# Fitting a minibinder to a LAMTOR3 homolog

The target was the Ragulator complex protein LAMTOR3 homolog from Neoptera, and its binding site posed a mixed chemical problem. Helices, a strand edge and loops placed oily side chains beside polar groups, so a binder had to cover the former while replacing the hydrogen bonds that the latter made with water.

Target sequence: MVDDLRKYLNHLLEKVNGLHCILITDRDGVPLVRAVTERAPPLALRPNFISTFGMATDQASKLGLGRNKTIISMYSSYQVVQMSKLPLVITFIGSDNCNTGHILSLESQIEPFLKDLEVVVADAP

Starting binder, 65 residues: SLIRYMSEKYGRPDMEDFLDLTFLDYKVEKMGEYYVLVFKFENKKGEPRYMYVLLTEEEYRRLTQ

Co-folded model of the target and the binder:
């Protein structure tokens, strides 16, 4: 199950030019499934970096928006797209010129796998 | 493109500067075909940092009435 998802995420990394990393974590940035290439920045794997995007989710919730939002952040050499699908969080990290729309399109391809992972997180103490 | 618009208006800082952020303000913008909520934060060096939340058209309208 998780191994099959990891293989599929690695396939997606090969398919999308410039995509370096797909992480599926809990809300605290603790990894459940990860697919990375050698180009992934080391910071990408740090839970405290991944969880920082929750600040934007929290502020959006205070404005009366739902919690399941897509967050984009731009850096000198990278872009990060994070999709909140609580209790899961999906983080994509690509090069600065990776096609953001292509990254956004991956949501529907990954979503069918999330149901089984949600059970794992919900059962955790 | 969306990335080019964001980069030209708000910049492309280093990833390391996105630790220990404090929320400052927000605004809502239309960026081409996207509706975007722009959050402004301050890092520990006092520098502005931005995160972008994609909105539906309905959410955009509610926030901009």
């Amino acid at each position: 199950m998780v191994d099959d998802l990891r293989k599929y995420l690695n396939h997606l990394l090969e398919k999308v030019n410039g995509l370096h990393c797909i992480l599926i974590t809990d809300r605290d940035g603790v990894p459940l499934v990860r697919a990375v290439t050698e180009r992934a920045p080391p910071l990408a794997l740090r839970p405290n970096f991944i969880s920082t995007f929750g600040m934007a989710t929290d502020q959006a919730s205070k404005l009366g928006l739902g919690r399941n939002k897509t967050i984009i952040s731009m850096y000198s050499s990278y872009q990060v797209v994070q999709m909140s699908k609580l209790p899961l969080v999906i983080t994509f990290i690509g090069s600065d010129n990776c096609n953001t729309g292509h990254i956004l399109s991956l949501e529907s391809q990954i979503e069918p796998f999330l149901k089984d992972l949600e059970v794992v997180v919900a059962d955790a103490p | 493109s969306l990335i080019r618009y964001m980069s030209e208006k708000y910049g492309r800082p280093d990833m390391e500067d996105f630790l220990d952020l404090t929320f400052l303000d927000y605004k809502v913008e239309k960026m081409g075909e996207y509706y975007v909520l722009v959050f402004k934060f301050e890092n520990k060096k006092g520098e502005p940092r931005y995160m972008y939340v994609l909105l539906t058209e309905e959410e955009y309208r509610r926030l901009t009435q």

All structures and outcomes here were computed, and none was confirmed by experiment. Each design was compared with the parent sequence, meaning the best one so far, and its edits were carried forward only where stated.

## Design 1: positions 54 and 63

The edits were L to I at position 54 and L to E at position 63. Binder L54, in the third strand, paired its backbone with target T70 and touched T70, I72 and L104, while binder L63, in the second helix, rested on target L65.

With both edits in place, the target was predicted to be engaged far worse than by the parent sequence. No reliable pose emerged, so neither edit could be singled out, although a charge beside a leucine would plausibly be costly.

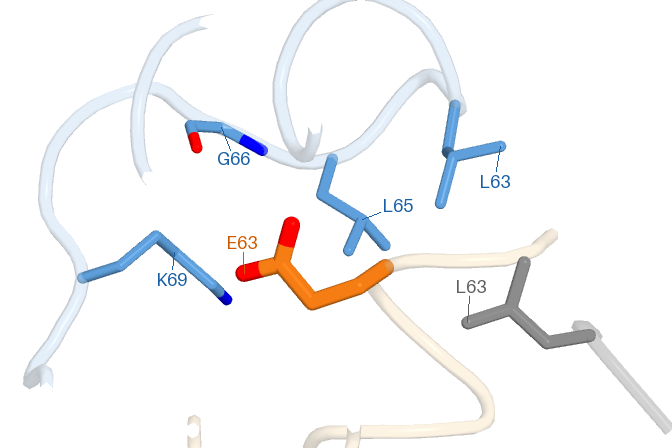
L to E at position 63, laid onto the parent's pose, with the old side chain gray, the new one orange and target L63, L65, G66 and K69 blue. Here and below, any dashes link polar atoms that lie close in one sampled model; a bond that most other predictions lack is treated as absent in the text.

## Design 2: position 12

The edit was R to Q at position 12, where the loop arginine lay against target Y75 and hydrogen-bonded to its backbone.

Once it was made, the binder was expected to grip about as tightly as before. Glutamine touched target M74, Y75 and S76 and formed a backbone bond with S76, perhaps an even trade.

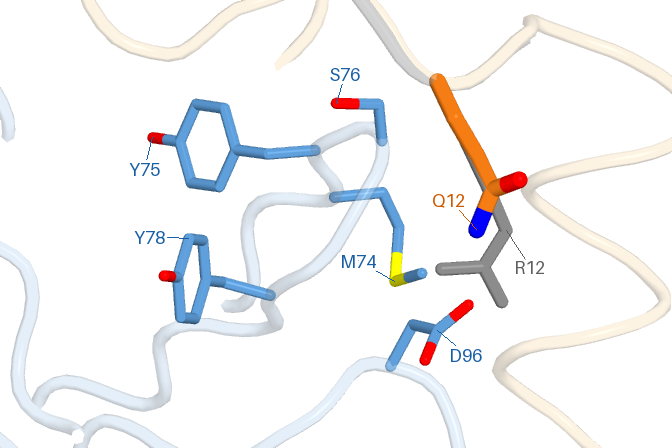
R to Q at position 12, near target M74, Y75, S76 and D96.

## Design 3: positions 13 and 14

This design combined P to A at position 13 with D to E at position 14. Both loop residues hydrogen-bonded to target S76, the proline through its backbone.

The pair pushed predicted binding upward and was carried forward. Both bonds survived, while binder R12 gained a salt bridge with target D96, F18 a backbone bond to target T52, and L19 a contact with target L43. Binder L21 left T52. The loop may have settled better, but neither edit was tested alone.

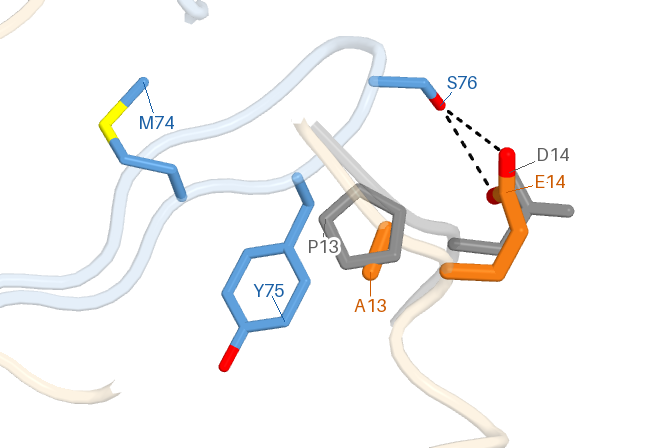
P to A at position 13 and D to E at position 14, near target M74, Y75 and S76.

## Design 4: position 39

The edit was F to L at position 39, in the second strand, where the ring covered target helix residues A56, Q59, A60 and L63.

Following this edit, the target was predicted to be bound about equally well. Leucine reached only A56 and Q59, but binder L37 picked up A60, which may have compensated.

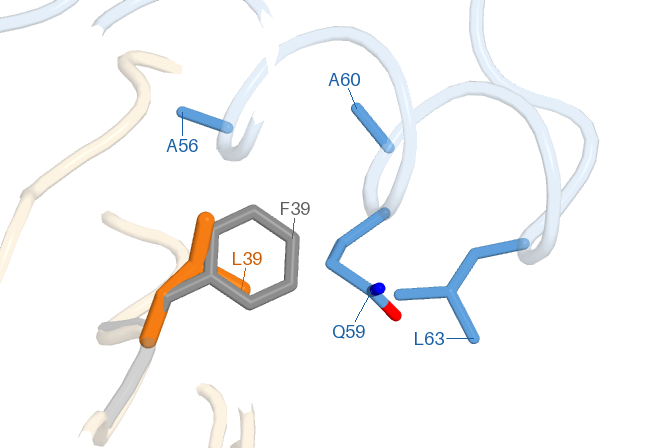
F to L at position 39, near target A56, Q59, A60 and L63.

## Design 5: positions 15 and 22

Here M to Y at position 15 accompanied T to S at position 22. The loop methionine nestled among target P41, L43, A44, F49, Y75 and Y78, whereas the first-strand threonine only grazed target M55.

Modelled binding suffered. Tyrosine kept just L43, F49 and Y75, and binder E16 and L19 lost hold of L43, while serine still grazed M55. A rigid ring probably fitted this hollow less well than a flexible chain, though the edits were not separated.

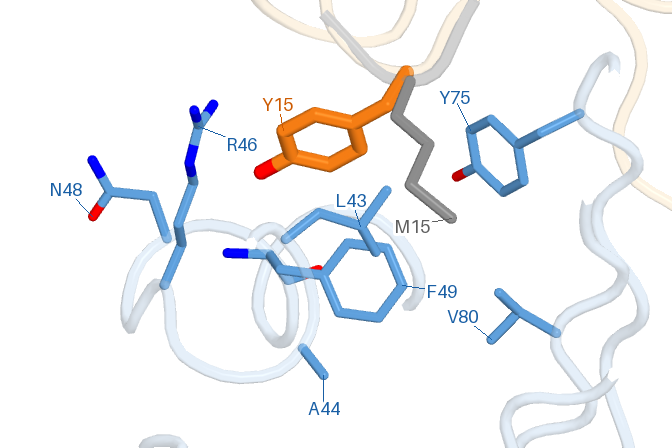
M to Y at position 15, near target L43, A44, F49 and Y75.

## Design 6: positions 52 and 54

The edits were Y to M at position 52 and L to K at position 54. These third-strand residues paired with the backbones of target I72 and T70, respectively. Both touched I72, and the leucine also lay against target T70 and L104.

After these edits, the computed affinity was lower. The backbone pairing held and methionine still touched I72, but lysine lost all of leucine's packing. That loss was the likelier cause, although methionine may have contributed.

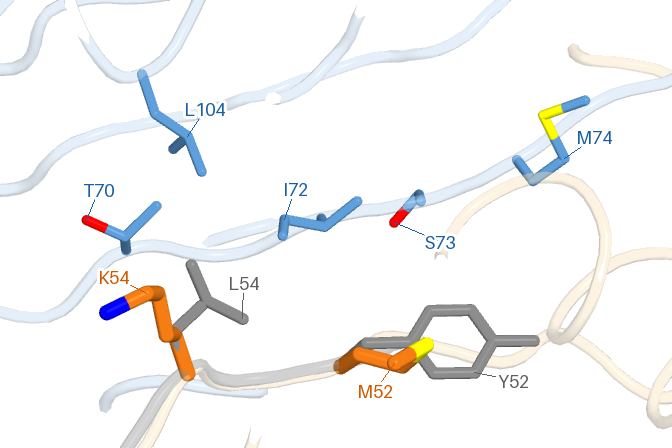
Y to M at position 52 and L to K at position 54, near target T70, I72 and L104.

## Design 7: position 55

The edit was L to K at position 55, a loop residue that only brushed target L65.

With lysine in place, predicted engagement was far worse. It hydrogen-bonded to the backbones of target L65 and R67, and nearby packing increased, but binder I3 lost target Q79, M6 lost I72, and F18 lost its bond to T52. The binder may have shifted, gaining local contacts at the expense of distant ones.

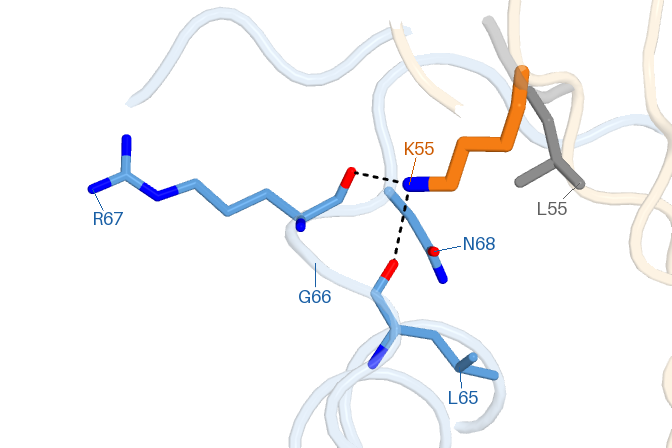
L to K at position 55, near target L65, G66, R67 and N68.

## Design 8: position 18

The edit was F to I at position 18, where the loop phenylalanine leaned on target Y75 and bonded through its backbone to target T52.

Once it was made, the expected grip stayed about the same. Isoleucine touched target F49, T52, F53 and Y75, but the hydrogen bond disappeared and binder M15 and L19 each lost some packing. Gains and losses apparently cancelled.

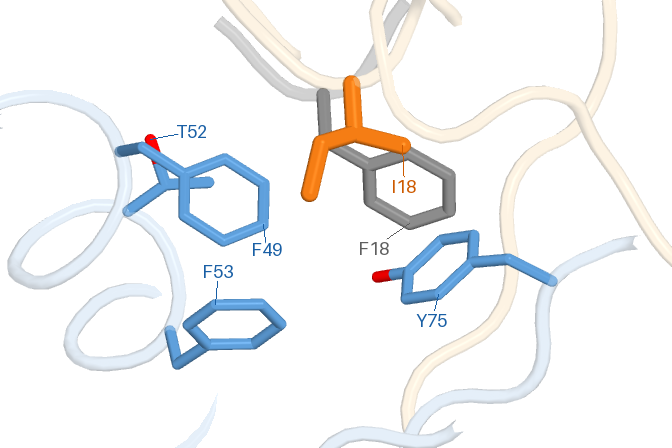
F to I at position 18, near target F49, T52, F53 and Y75.

## Design 9: position 52

The edit Y to F at position 52 removed the hydroxyl from a strand residue that paired with and rested on target I72.

This moved predicted binding upward, and the edit was carried forward. Phenylalanine kept both interactions and also reached target M74. A plain ring probably suited these nonpolar neighbours better, though the M74 contact did not persist in every later model.

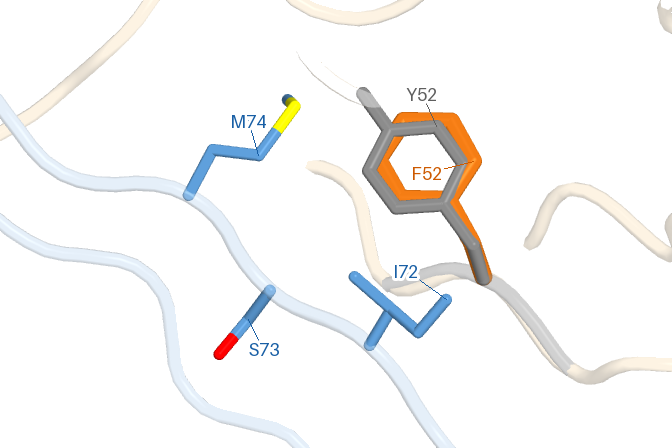
Y to F at position 52, near target I72, S73 and M74.

## Design 10: position 3

The edit was I to H at position 3, in the first helix, where isoleucine touched target M74, Q79 and T100.

Following the edit, the target was predicted to be held about as well as before. Histidine kept M74, touched target D96 and bonded to its backbone, but gave up Q79 and T100, seemingly a balanced exchange.

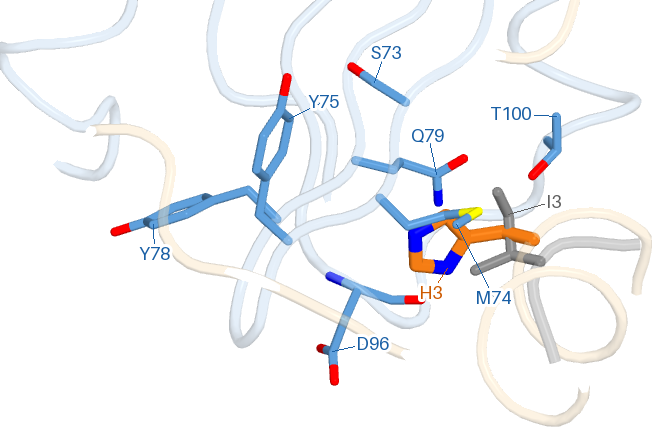
I to H at position 3, near target M74, Q79, D96 and T100.

## Design 11: position 13

The edit was A to V at position 13, whose backbone bonded to that of target S76.

Computed binding was essentially unaffected. Valine kept the bond and touched target Y75, while binder I3 slipped off target M74. The backbone probably mattered more here than the extra bulk.

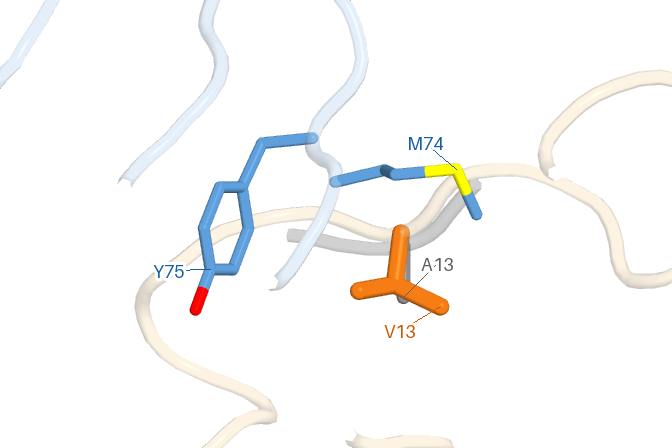
A to V at position 13, near target M74 and Y75.

## Design 12: position 7

The edit was S to T at position 7, a first-helix residue that scarcely reached target M74.

Afterwards, the predicted affinity was about the same. Threonine also just skimmed M74, suggesting that its added methyl group found little to cover.

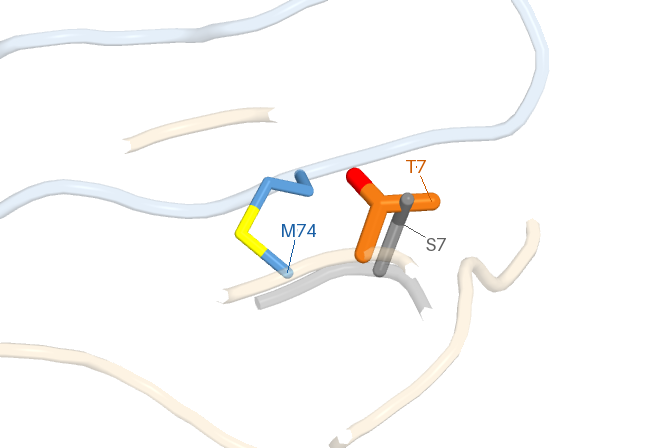
S to T at position 7, near target M74.

## Design 13: position 3

The edit was I to N at position 3, where isoleucine still lay against target M74, Q79 and T100.

With asparagine in place, the modelled target was engaged better, and the edit was carried forward. Asparagine stayed against M74 and T100 while hydrogen-bonding to T100 and the backbones of target D96 and C98. Its compact amide seemed to satisfy this polar patch more fully than histidine had.

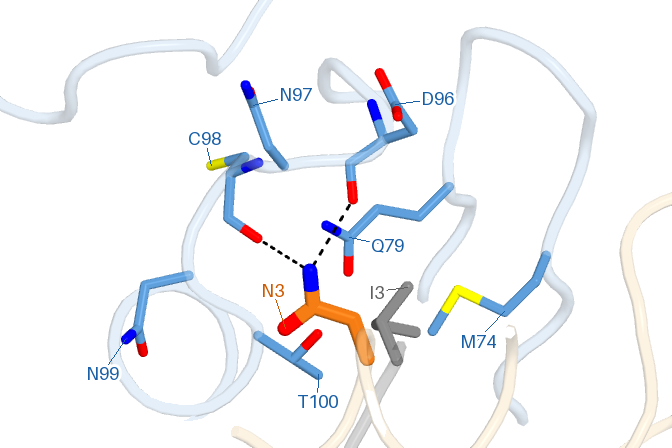
I to N at position 3, near target M74, D96, C98 and T100.

## Design 14: position 12

The edit was R to K at position 12. By now, arginine touched target Y75, S76 and D96, bonding to the S76 backbone and forming a salt bridge with D96.

Once lysine was introduced, the binder was expected to hold on about as tightly. The S76 bond went, but the salt bridge and the contacts with Y75 and S76 remained, which apparently sufficed.

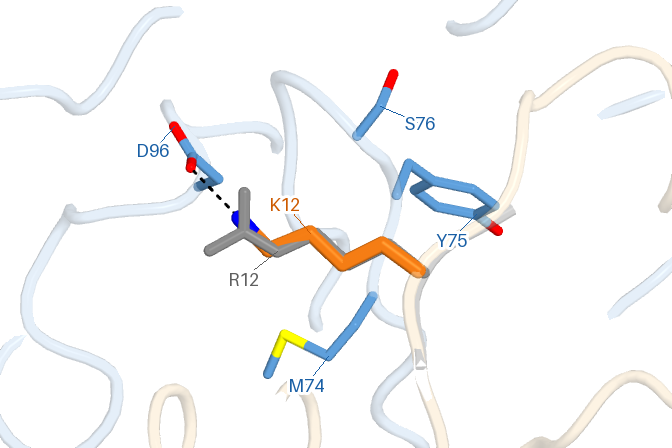
R to K at position 12, near target Y75, S76 and D96.

## Design 15: position 6

The edit was M to F at position 6, in the first helix, where methionine lay across target I72 and M74.

This drove predicted binding sharply downward. Phenylalanine touched the same residues, while binder N3 lost its packing against target T100. The stiff ring may have displaced the helix, but the contacts did not explain so large a drop.

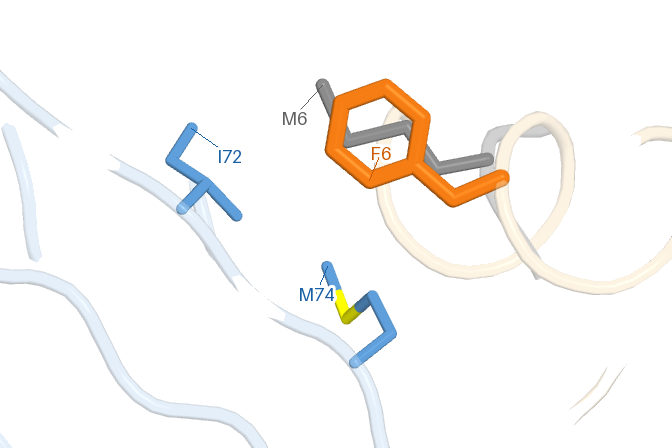
M to F at position 6, near target I72 and M74.

## Design 16: position 7

The edit S to E at position 7 replaced the serine that lightly brushed target M74.

Following it, the target was predicted to be bound worse than by the parent sequence. Glutamate placed its negative charge near target D96. Repulsion was the likely cause, consistent with the tolerance for neutral threonine.

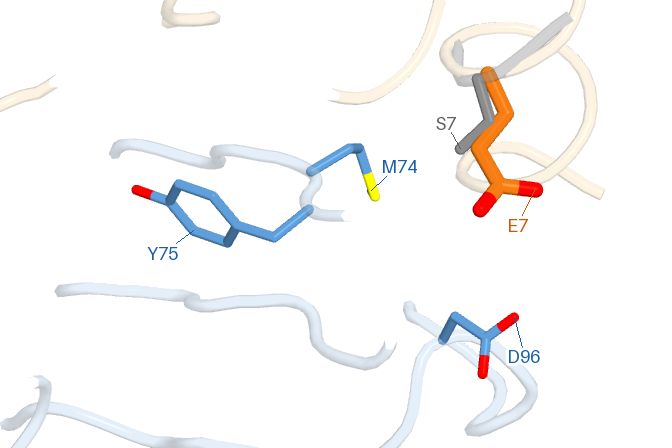
S to E at position 7, near target M74, Y75 and D96.

## Design 17: position 18

The edit was F to D at position 18, where the ring in the parent sequence now only rested on target Y75.

Modelled binding improved, and the edit was carried forward. Aspartate stayed against Y75, hydrogen-bonded to it and made a backbone bond to target T52. Binder A13 gained a backbone bond with target M74, and binder R49 a bond to target S73. This polar network probably offered what isoleucine's extra packing had not.

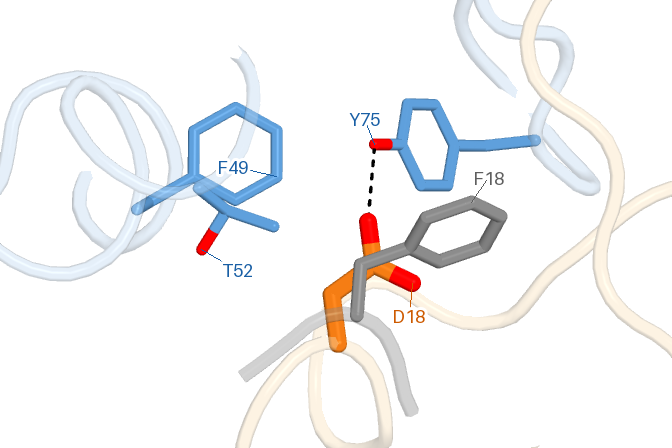
F to D at position 18, near target F49, T52 and Y75.

## Design 18: position 23

The edit was F to I at position 23, in the first strand, where the ring touched target Q59.

After this edit, the computed affinity was about the same. Isoleucine also touched Q59, so the contact did not seem to require an aromatic ring.

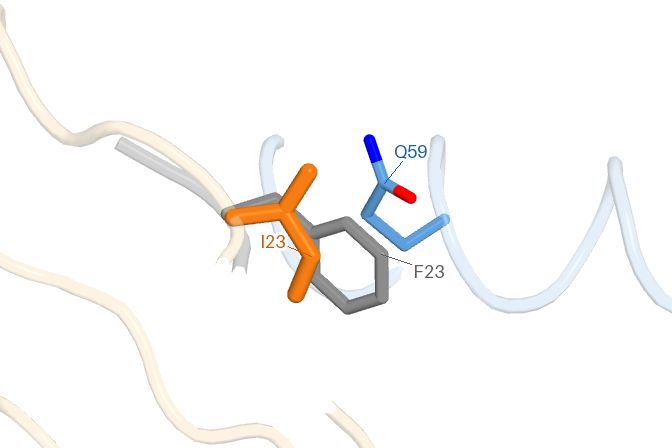
F to I at position 23, near target Q59.

## The resulting binder

Design 17 was the best overall and was predicted to bind far better than the start. It carried I to N at position 3, P to A at 13, D to E at 14, F to D at 18 and Y to F at 52.

Final sequence: SLNRYMSEKYGRAEMEDDLDLTFLDYKVEKMGEYYVLVFKFENKKGEPRYMFVLLTEEEYRRLTQ

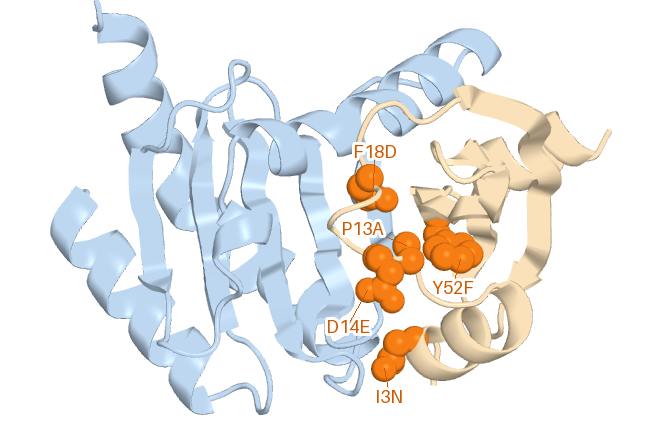
The final complex, with the target pale blue, the binder pale orange and side chains that differ from the start as orange spheres.

## What the target wanted

The predictions favored a nonpolar core built around strand pairing. Binder F52 and L54 bonded to the backbones of target I72 and T70 and covered their side chains. Binder M6 lay over target I72 and M74, and M15 filled the hollow around target L43 and F49, both apparently helped by flexibility. Against the target helix bearing Q59, positions 23 and 39 accepted aromatic or aliphatic side chains.

Around that core, the predictions favored short polar groups with well-placed partners: asparagine at 3 for target D96, C98 and T100, and aspartate at 18 for target Y75. Alanine or valine at 13, together with glutamate at 14, suited the loop at target S76, while position 12 tolerated several long polar residues.

They disfavored a bulky ring at 6, a negative charge at 7 and lysine at 55. Tyrosine at 15, replacements for leucine at 54 and glutamate at binder position 63 also looked risky, though each was seen only alongside another edit.